Interviewer: A methionine sits between a valine and a glutamate on one helix of our target, HscB, a co-chaperone in iron-sulfur cluster delivery.

The target sequence is: MWPAGPEGLRRAWTALRAGAAAGKALSGGAAAQAQSRPPCWSCGGAAAEEAGDAHALFCPTCRALQPPDPARDYFRLMDCCRSFTVDIRKLQRRYQQLQNLVHPDHFSQRSQTERDFSEKHSTLVNEAYKTLLIPLSRGLYLLKLSGLVIPEGTDSEMDTQFLVEVMEVNEKLAEAQSEAAIEEVETLVKDKQKKLTEDVSRAFEQDDLQKAKELLTKMRYFSNLEEKVKIKKIPS

The starting minibinder, 81 residues long, is: SEDDEILALAEEIFSEIQRRVAEAGGPEGRVAAAREVLALVSPEVLQAMRKNPAFQEWFSRNQLRFPREVRLELYRNFLPQ

In silico complex, binder last:
């Protein structure tokens, strides 16, 4: 009986995985050697100085939009210190500044090359902003920059007490039938997320990356619970 | 559809766990029974189920079929990331 259903599922899996692997080549390669940027693709002139200056996206001689720098991390792109603590207002202002310069709407009358670069820039700016705006994704990105990865899949090292806590919140949410009961769960989840976020901040301040990894793993589970609460609050 | 195939597999897995848990001699035996069934499922299939939203909704209702010690083991394997 076991093989009757799983065989088709395994074959569908292989096809889906092959397609996904082909379409998602991340350029998260090893730290490239710091080198001067290449000359302008359009005029051959000297590249703009690599600073936090948003106007450095354009050739200083011919003003053509340059391709995104693949070696620059999101903190450098968004003119933020590489830190778990981020000034959200500054981040939002930088995001708006960059999109005002590179959004594809501004390049409709430009060459195809510049239109292509504007799309790449705008996509990258959106991704950097979304990643740095949310404490969970910001923390995970910081770990990635330090060479630590939280693998997908089961984490058998998660302590039993934490698993019991998550299980009990899930069950309480599943049994909640009133708005008041759902809001009680929402408060529990938000309070736990706040505590975890504070603990992550302290771990990064102490340069305890293994502790930060542990706490961010826990934050990911509670982020999923928070999403379940939001879904349950929506009338069906 | 892919959702239907995943849910059919999930029901087969849970039914087998339930059958072995009913024959186990105590809480440790029940957990061991669940682990034995889950070990028969490839890691790729477990990951696919874990990521599938239809499975996650199904799981929230169907994990209640089991005693607490077994539910904890199921959460260890199926909590979304």
């Amino acid at each position: 009986m076991w093989p009757a259903g799983p065989e088709g599922l395994r074959r569908a899996w292989t096809a889906l995985r092959a397609g996904a692997a082909a379409g998602k080549a991340l350029s998260g390669g090893a730290a490239a050697q710091a080198q001067s940027r290449p000359p302008c693709w359009s005029c051959g002139g000297a590249a703009a100085e690599e600073a936090g200056d948003a106007h450095a996206l354009f050739c200083p001689t011919c003003r053509a939009l340059q391709p995104p720098d693949p070696a620059r991390d999101y903190f450098r792109l968004m003119d933020c210190c590489r830190s778990f603590t981020v000034d959200i207002r500054k981040l939002q202002r930088r995001y708006q500044q960059l999109q005002n310069l590179v959004h594809p709407d501004h390049f409709s009358q430009r060459s195809q090359t510049e239109r292509d670069f504007s799309e790449k820039h705008s996509t990258l700016v959106n991704e950097a902003y979304k990643t740095l705006l949310i404490p969970l994704s910001r923390g995970l990105y910081l770990l990635k920059l330090s060479g630590l990865v939280i693998p997908e899949g089961t984490d058998s090292e998660m302590d039993t007490q934490f698993l019991v806590e998550v299980m009990e919140v899930n069950e309480k949410l599943a049994e909640a039938q009133s708005e008041a009961a759902i809001e009680e769960v929402e408060t529990l989840v938000k309070d736990k997320q706040k505590k975890l976020t504070e603990d992550v901040s302290r771990a990064f301040e102490q340069d305890d990356l293994q502790k930060a990894k542990e706490l961010l793993t826990k934050m990911r589970y509670f982020s999923n619970l928070e999403e379940k609460v939001k879904i349950k609050k929506i009338p069906s | 559809s892919e959702d239907d195939e995943i849910l059919a597999l999930a029901e087969e897995i849970f039914s087998e766990i339930q059958r072995r848990v009913a024959e186990a001699g105590g809480p440790e035996g029940r957990v061991a029974a669940a682990r034995e069934v889950l070990a028969l499922v490839s890691p790729e299939v477990l990951q696919a189920m874990r990521k599938n939203p239809a499975f996650q909704e199904w799981f929230s209702r169907n994990q209640l079929r089991f005693p607490r010690e077994v539910r904890l083991e199921l959460y260890r394997n199926f909590l979304p990331q």

What lies against that methionine?

Designer: The binder's fifth helix covers it, at target Met167. All structures and outcomes here come from prediction, with nothing measured in a lab. Each round makes swaps in the binder and is compared with the baseline, the best design so far.

Interviewer: What does E2N do in the first helix?

Designer: Binder Glu2 has no lasting contact with the target. Predicted affinity is about the same, so the baseline stays. Asn2 only grazes target Leu16, probably too lightly to matter.

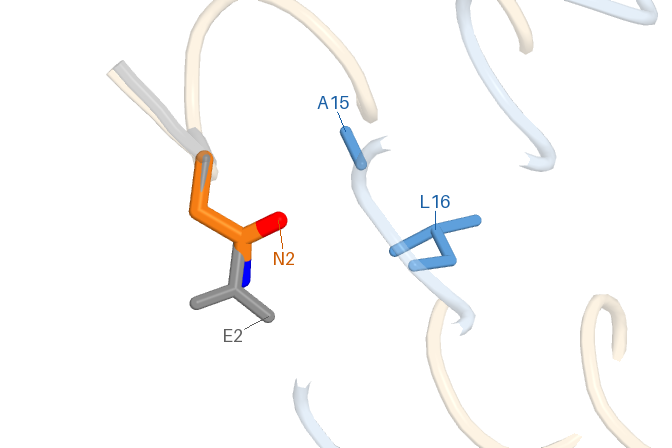
E2N near target Ala15 and Leu16, with the old side chain gray, the new one orange and target residues blue. In every panel, a dashed line is a polar contact in that particular model; only those that persist from model to model count as bonds in the text.

Interviewer: And L9E, in the same helix?

Designer: Binder Leu9 also lacks a steady partner. The swap is predicted to be tolerated, without gain, and is dropped. Glu9 and binder Met49 now rest against target Trp13, so new contacts need not bring an advantage.

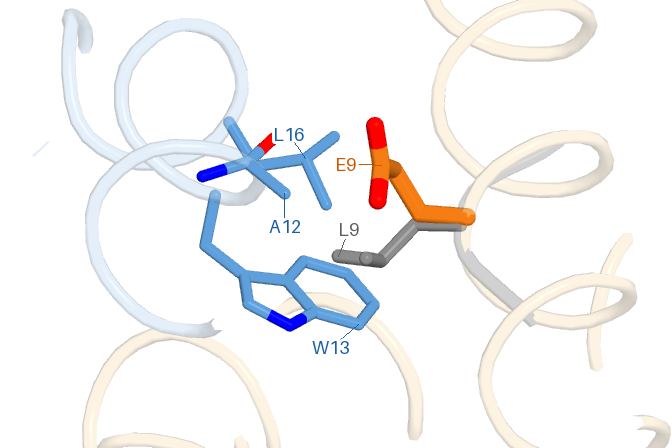
L9E beside target Ala12, Trp13 and Leu16.

Interviewer: What about R71N+L72F, in the fifth helix?

Designer: Binder Arg71 forms a salt bridge with target Glu171, while Leu72 lies against target Leu163, Val164 and Met167. Computed binding goes down sharply, and no reliable arrangement emerges. Asparagine gives up the charge and phenylalanine may crowd the patch, but either could be responsible.

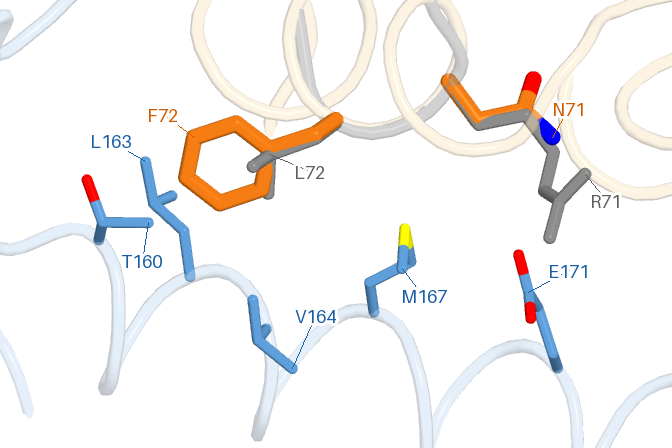
R71N+L72F with target Leu163, Val164, Met167 and Glu171.

Interviewer: And L72A by itself?

Designer: It trims that same leucine on the hydrophobic patch. The design is predicted to bind worse. Ala72 merely brushes target Val164 and Met167, and new hydrogen bonds from binder Arg76 do not compensate. The patch seems to need leucine's reach, and Leu72 stays.

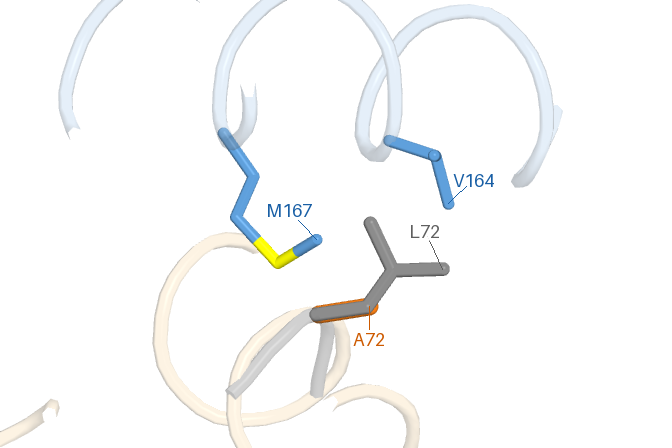
L72A facing target Val164 and Met167.

Interviewer: How does E5Q+L9I fare?

Designer: Neither binder Glu5 nor Leu9 holds on to the target. The predicted effect is neutral, and neither swap is kept. Gln5 settles against target Leu16 and Ile9 skims it, while binder Arg76 loses its hydrogen bond to the target's Met158 backbone. These shifts may cancel.

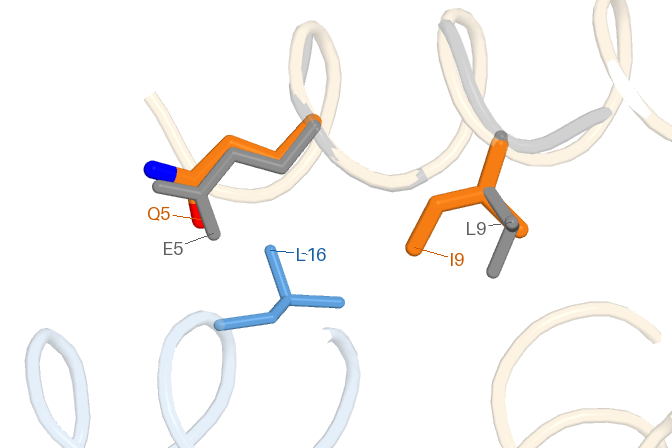
E5Q+L9I around target Leu16.

Interviewer: What happens with Q18R+P27A?

Designer: Binder Gln18 and Pro27, in the first and second helices, make no consistent target contact. Computed binding hardly moves, and the baseline stands. The replacements find no partners either, which probably explains it.

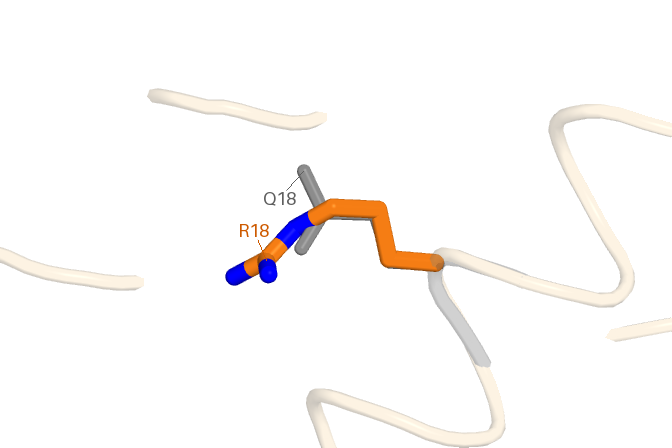
Q18R, with no target residue close enough to draw.

Interviewer: And R76L, in the fifth helix?

Designer: Binder Arg76 hydrogen-bonds to the backbone of target Met158 and leans on target Leu163. Predicted affinity decreases, and the binder's placement becomes uncertain. Leucine is hydrophobic but cannot donate a side-chain hydrogen bond, so arginine's polar tip probably matters beside this loop. Arg76 stays.

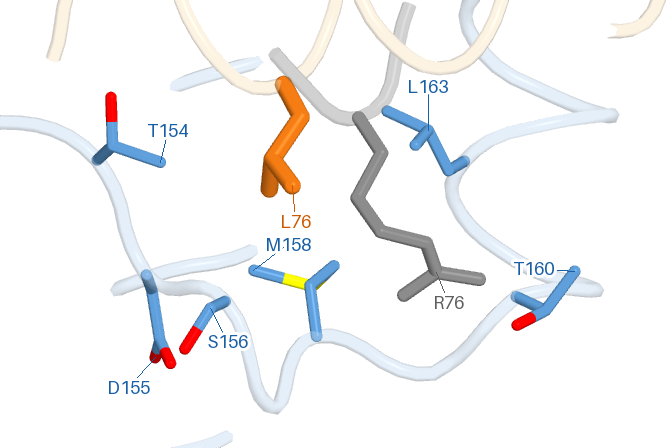
R76L near target Asp155, Met158, Thr160 and Leu163.

Interviewer: What does A48Q do in the third helix?

Designer: Binder Ala48 has no regular partner. The variant is predicted to bind about equally well and is set aside. Gln48 engages nothing, and a new hydrogen bond elsewhere, from binder Gln81 to target Arg220, brings no evident benefit.

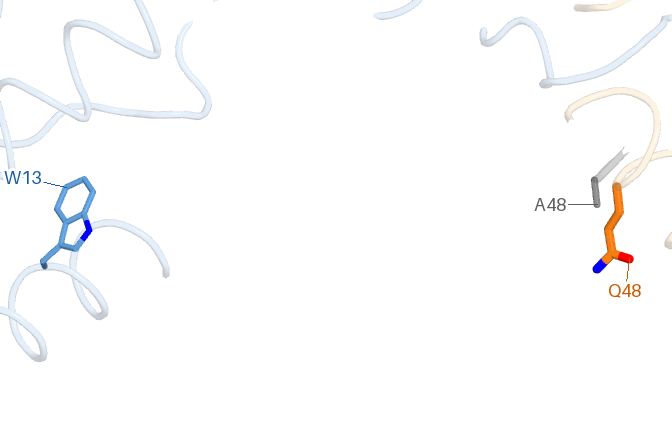
A48Q near target Trp13.

Interviewer: What about E12A?

Designer: Binder Glu12, in the first helix, just reaches target Trp2. Predicted affinity holds steady, as does the baseline. Ala12 loses that light touch, which apparently contributes little.

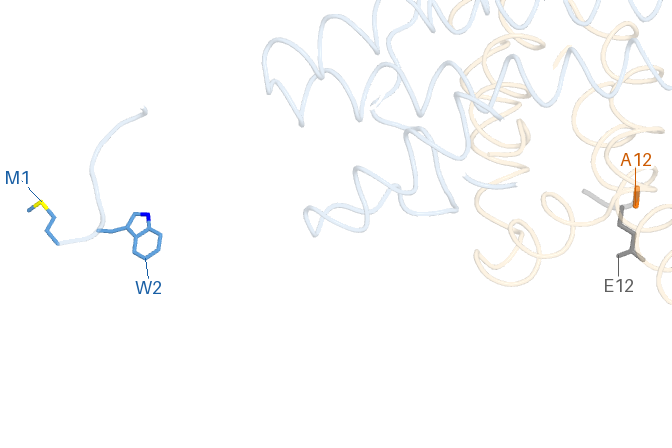
E12A near target Met1 and Trp2.

Interviewer: What comes of Y75L+L79F?

Designer: Binder Tyr75, in the fifth helix, rests on target Met167 and Asn170. Leu79, in the tail beyond, meets target Val166 and Tyr221. The pair is predicted to bind better and becomes the baseline. Leu75 now covers target Leu163, Val166 and Met167, while Phe79 keeps the old partners and adds target Asn224 and Leu225. Together they seem to fill the largely hydrophobic space between two target helices, though this round cannot divide the credit.

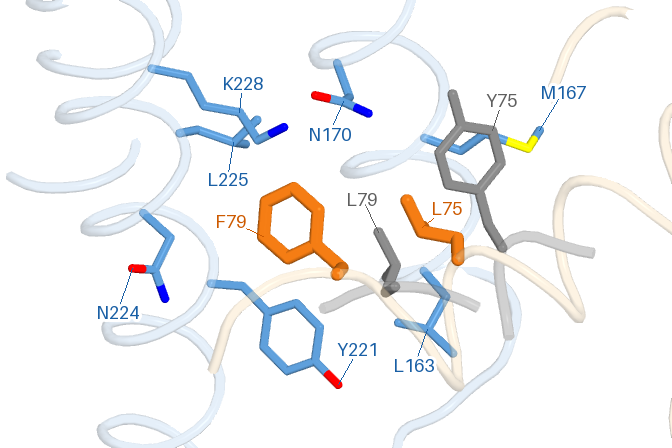
Y75L+L79F among target Leu163, Met167, Tyr221, Asn224 and Leu225.

Interviewer: And F79L, on that baseline?

Designer: It removes the ring lying against target Val166, Tyr221, Asn224 and Leu225, leaving binder Leu75 in place. The predicted effect is strongly negative, with no dependable docking. So Phe79 matters alongside Leu75, and it stays. The starting design manages with Leu79 beside Tyr75, which suggests that this region needs a large aromatic at one of these positions.

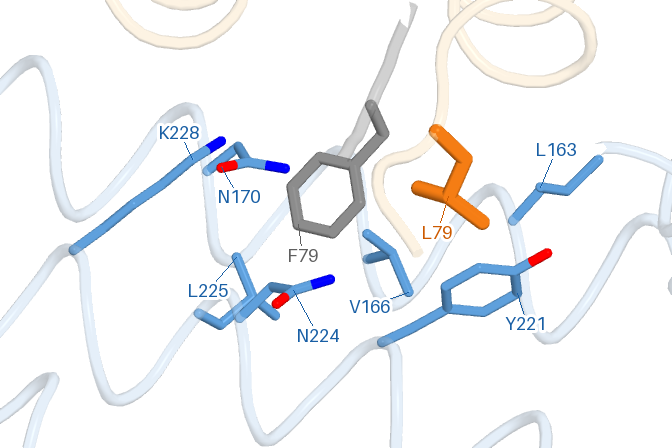
F79L among target Val166, Tyr221, Asn224 and Leu225.

Interviewer: How about E12V+R20V, in the first helix?

Designer: Binder Glu12 now grazes target Trp2 and Leu9, while Arg20 has no stable contact. Computed binding is essentially unchanged, and the pair is dropped. Neither valine engages the target, so the added hydrophobic surface probably goes unused.

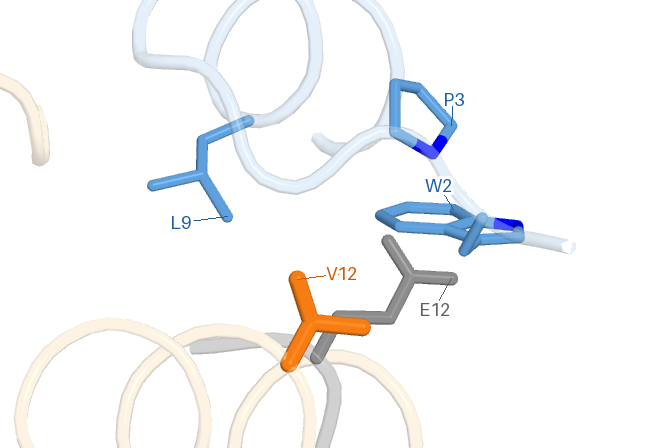
E12V near target Trp2, Pro3 and Leu9.

Interviewer: And Q56R+F79L?

Designer: Binder Gln56, in the fourth helix, hydrogen-bonds to target Lys228, and Phe79 occupies its site by target Tyr221. The combination is predicted to be very damaging, and the complex cannot be modelled with confidence. Arginine might repel the lysine, but F79L alone already causes a large drop, so Q56R cannot be judged.

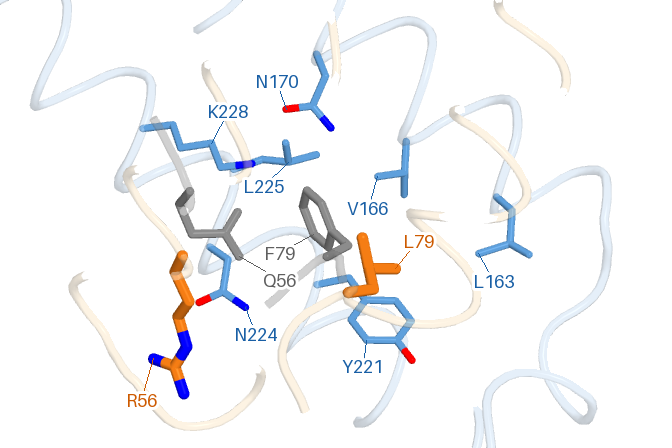
Q56R+F79L with target Val166, Tyr221, Asn224 and Lys228.

Interviewer: What does L40F+L64Y do?

Designer: Binder Leu40, in the second helix, lightly touches target Pro6 and Arg10. Leu64, in the fourth, skims target Glu171. Predicted affinity decreases steeply, without a trustworthy pose, so both leucines stay. Such faint contacts do not explain the loss. Either ring might crowd the interface or disturb the binder's own packing.

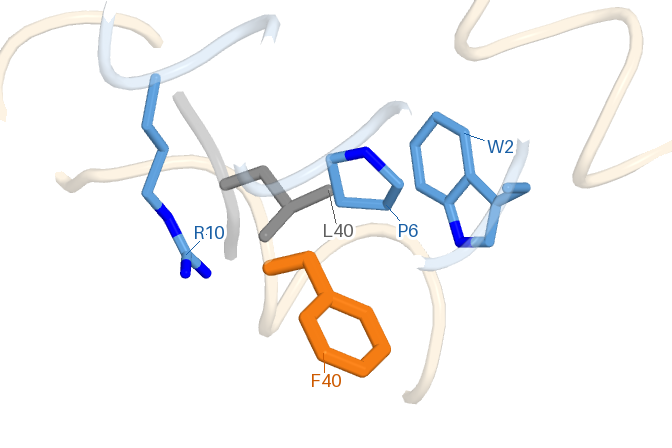
L40F near target Trp2, Pro6 and Arg10.

Interviewer: What about S60D, in the fourth helix?

Designer: Binder Ser60 only brushes target Ala174 and Lys228. Computed binding goes up, and Asp60 joins the baseline. It forms a salt bridge with target Lys228 and a hydrogen bond with target Asn170. Its carboxylate appears to link the two target helices through polar partners that serine leaves unused.

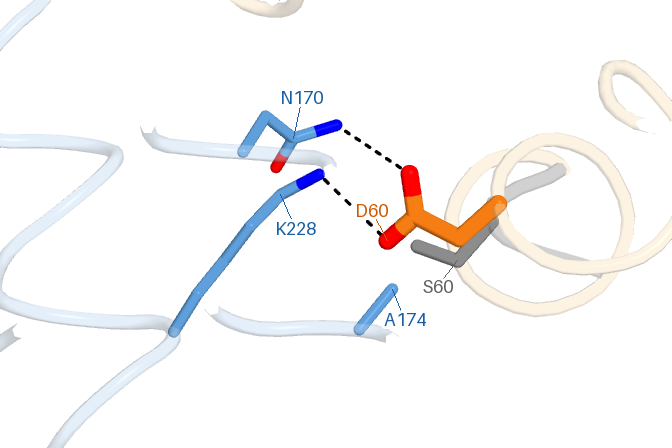
S60D among target Asn170, Ala174 and Lys228.

Interviewer: And L9F?

Designer: In this baseline, binder Leu9 rests against the target's own Leu9. The swap is predicted to be tolerated but no better, and is not kept. Phe9 has the same partner, so the ring seems to add little. This position looks permissive, given the earlier glutamate and isoleucine.

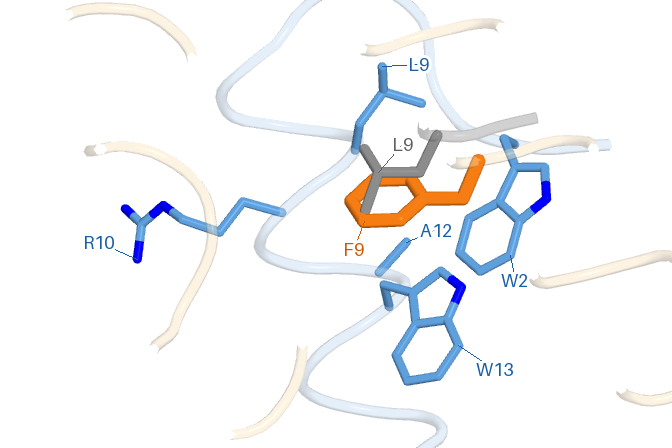
L9F near target Trp2, Leu9 and Trp13.

Interviewer: What happens with Q63A?

Designer: Binder Gln63, in the fourth helix, makes glancing contact with target Glu171. The swap is predicted to be advantageous and enters the baseline. Ala63 has no steady contact itself, but neighbouring Leu64 now sits against that glutamate. The smaller side chain may let the helix settle closer, or alanine may stabilize the helix.

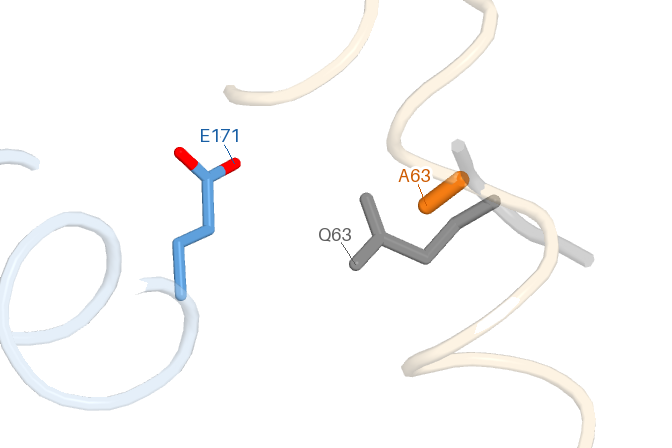
Q63A near target Glu171.

Interviewer: And R68K, in the fifth helix?

Designer: Binder Arg68 lies along target Met167 and forms a salt bridge with target Glu168. Predicted affinity stays level, so Arg68 remains. Lys68 preserves both interactions, suggesting that a long side chain with a positive tip is enough.

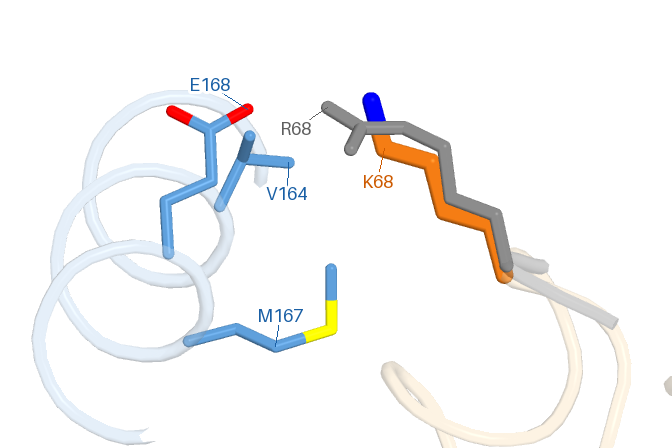
R68K beside target Val164, Met167 and Glu168.

Interviewer: Which design comes out best overall?

Designer: The one carrying S60D+Q63A+Y75L+L79F, which is predicted to bind far better than the start.

Its sequence is: SEDDEILALAEEIFSEIQRRVAEAGGPEGRVAAAREVLALVSPEVLQAMRKNPAFQEWFDRNALRFPREVRLELLRNFFPQ

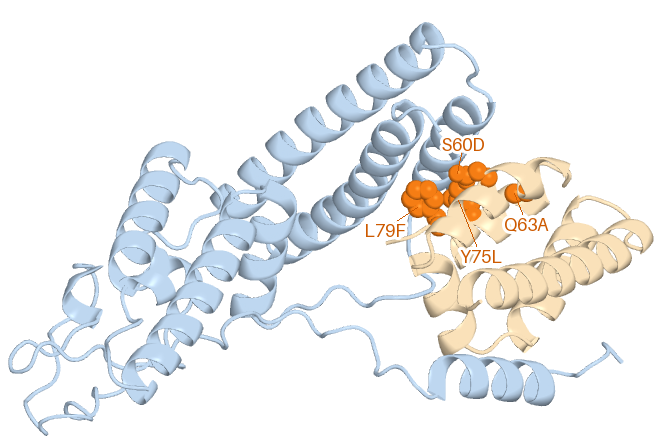
The whole final complex, with the target pale blue, the binder pale orange and side chains that differ from the start as orange spheres.

Interviewer: So what does this target want from a binder?

Designer: The predictions favor a hydrophobic centre with matched polar groups around it. Binder Leu72 and Leu75 cover the target patch around Leu163 and Met167, and aromatic Phe79 fits among target Val166, Tyr221 and Leu225.

Around that centre, they favor binder Arg76 hydrogen-bonding to the target's Met158 backbone, Asp60 pairing with target Lys228 and Asn170, and a small residue at binder position 63. Arginine or lysine suits binder position 68, opposite target Glu168. Binder Arg71 pairs with target Glu171, though its contribution is never isolated. The first helix touches the target around Trp2 and Leu16, but the swaps there make little predicted difference.

The predictions argue against shrinking binder Leu72, replacing Arg76 with leucine, or having leucine at both 75 and 79. They also disfavor R71N+L72F and L40F+L64Y as pairs, without showing which member is responsible.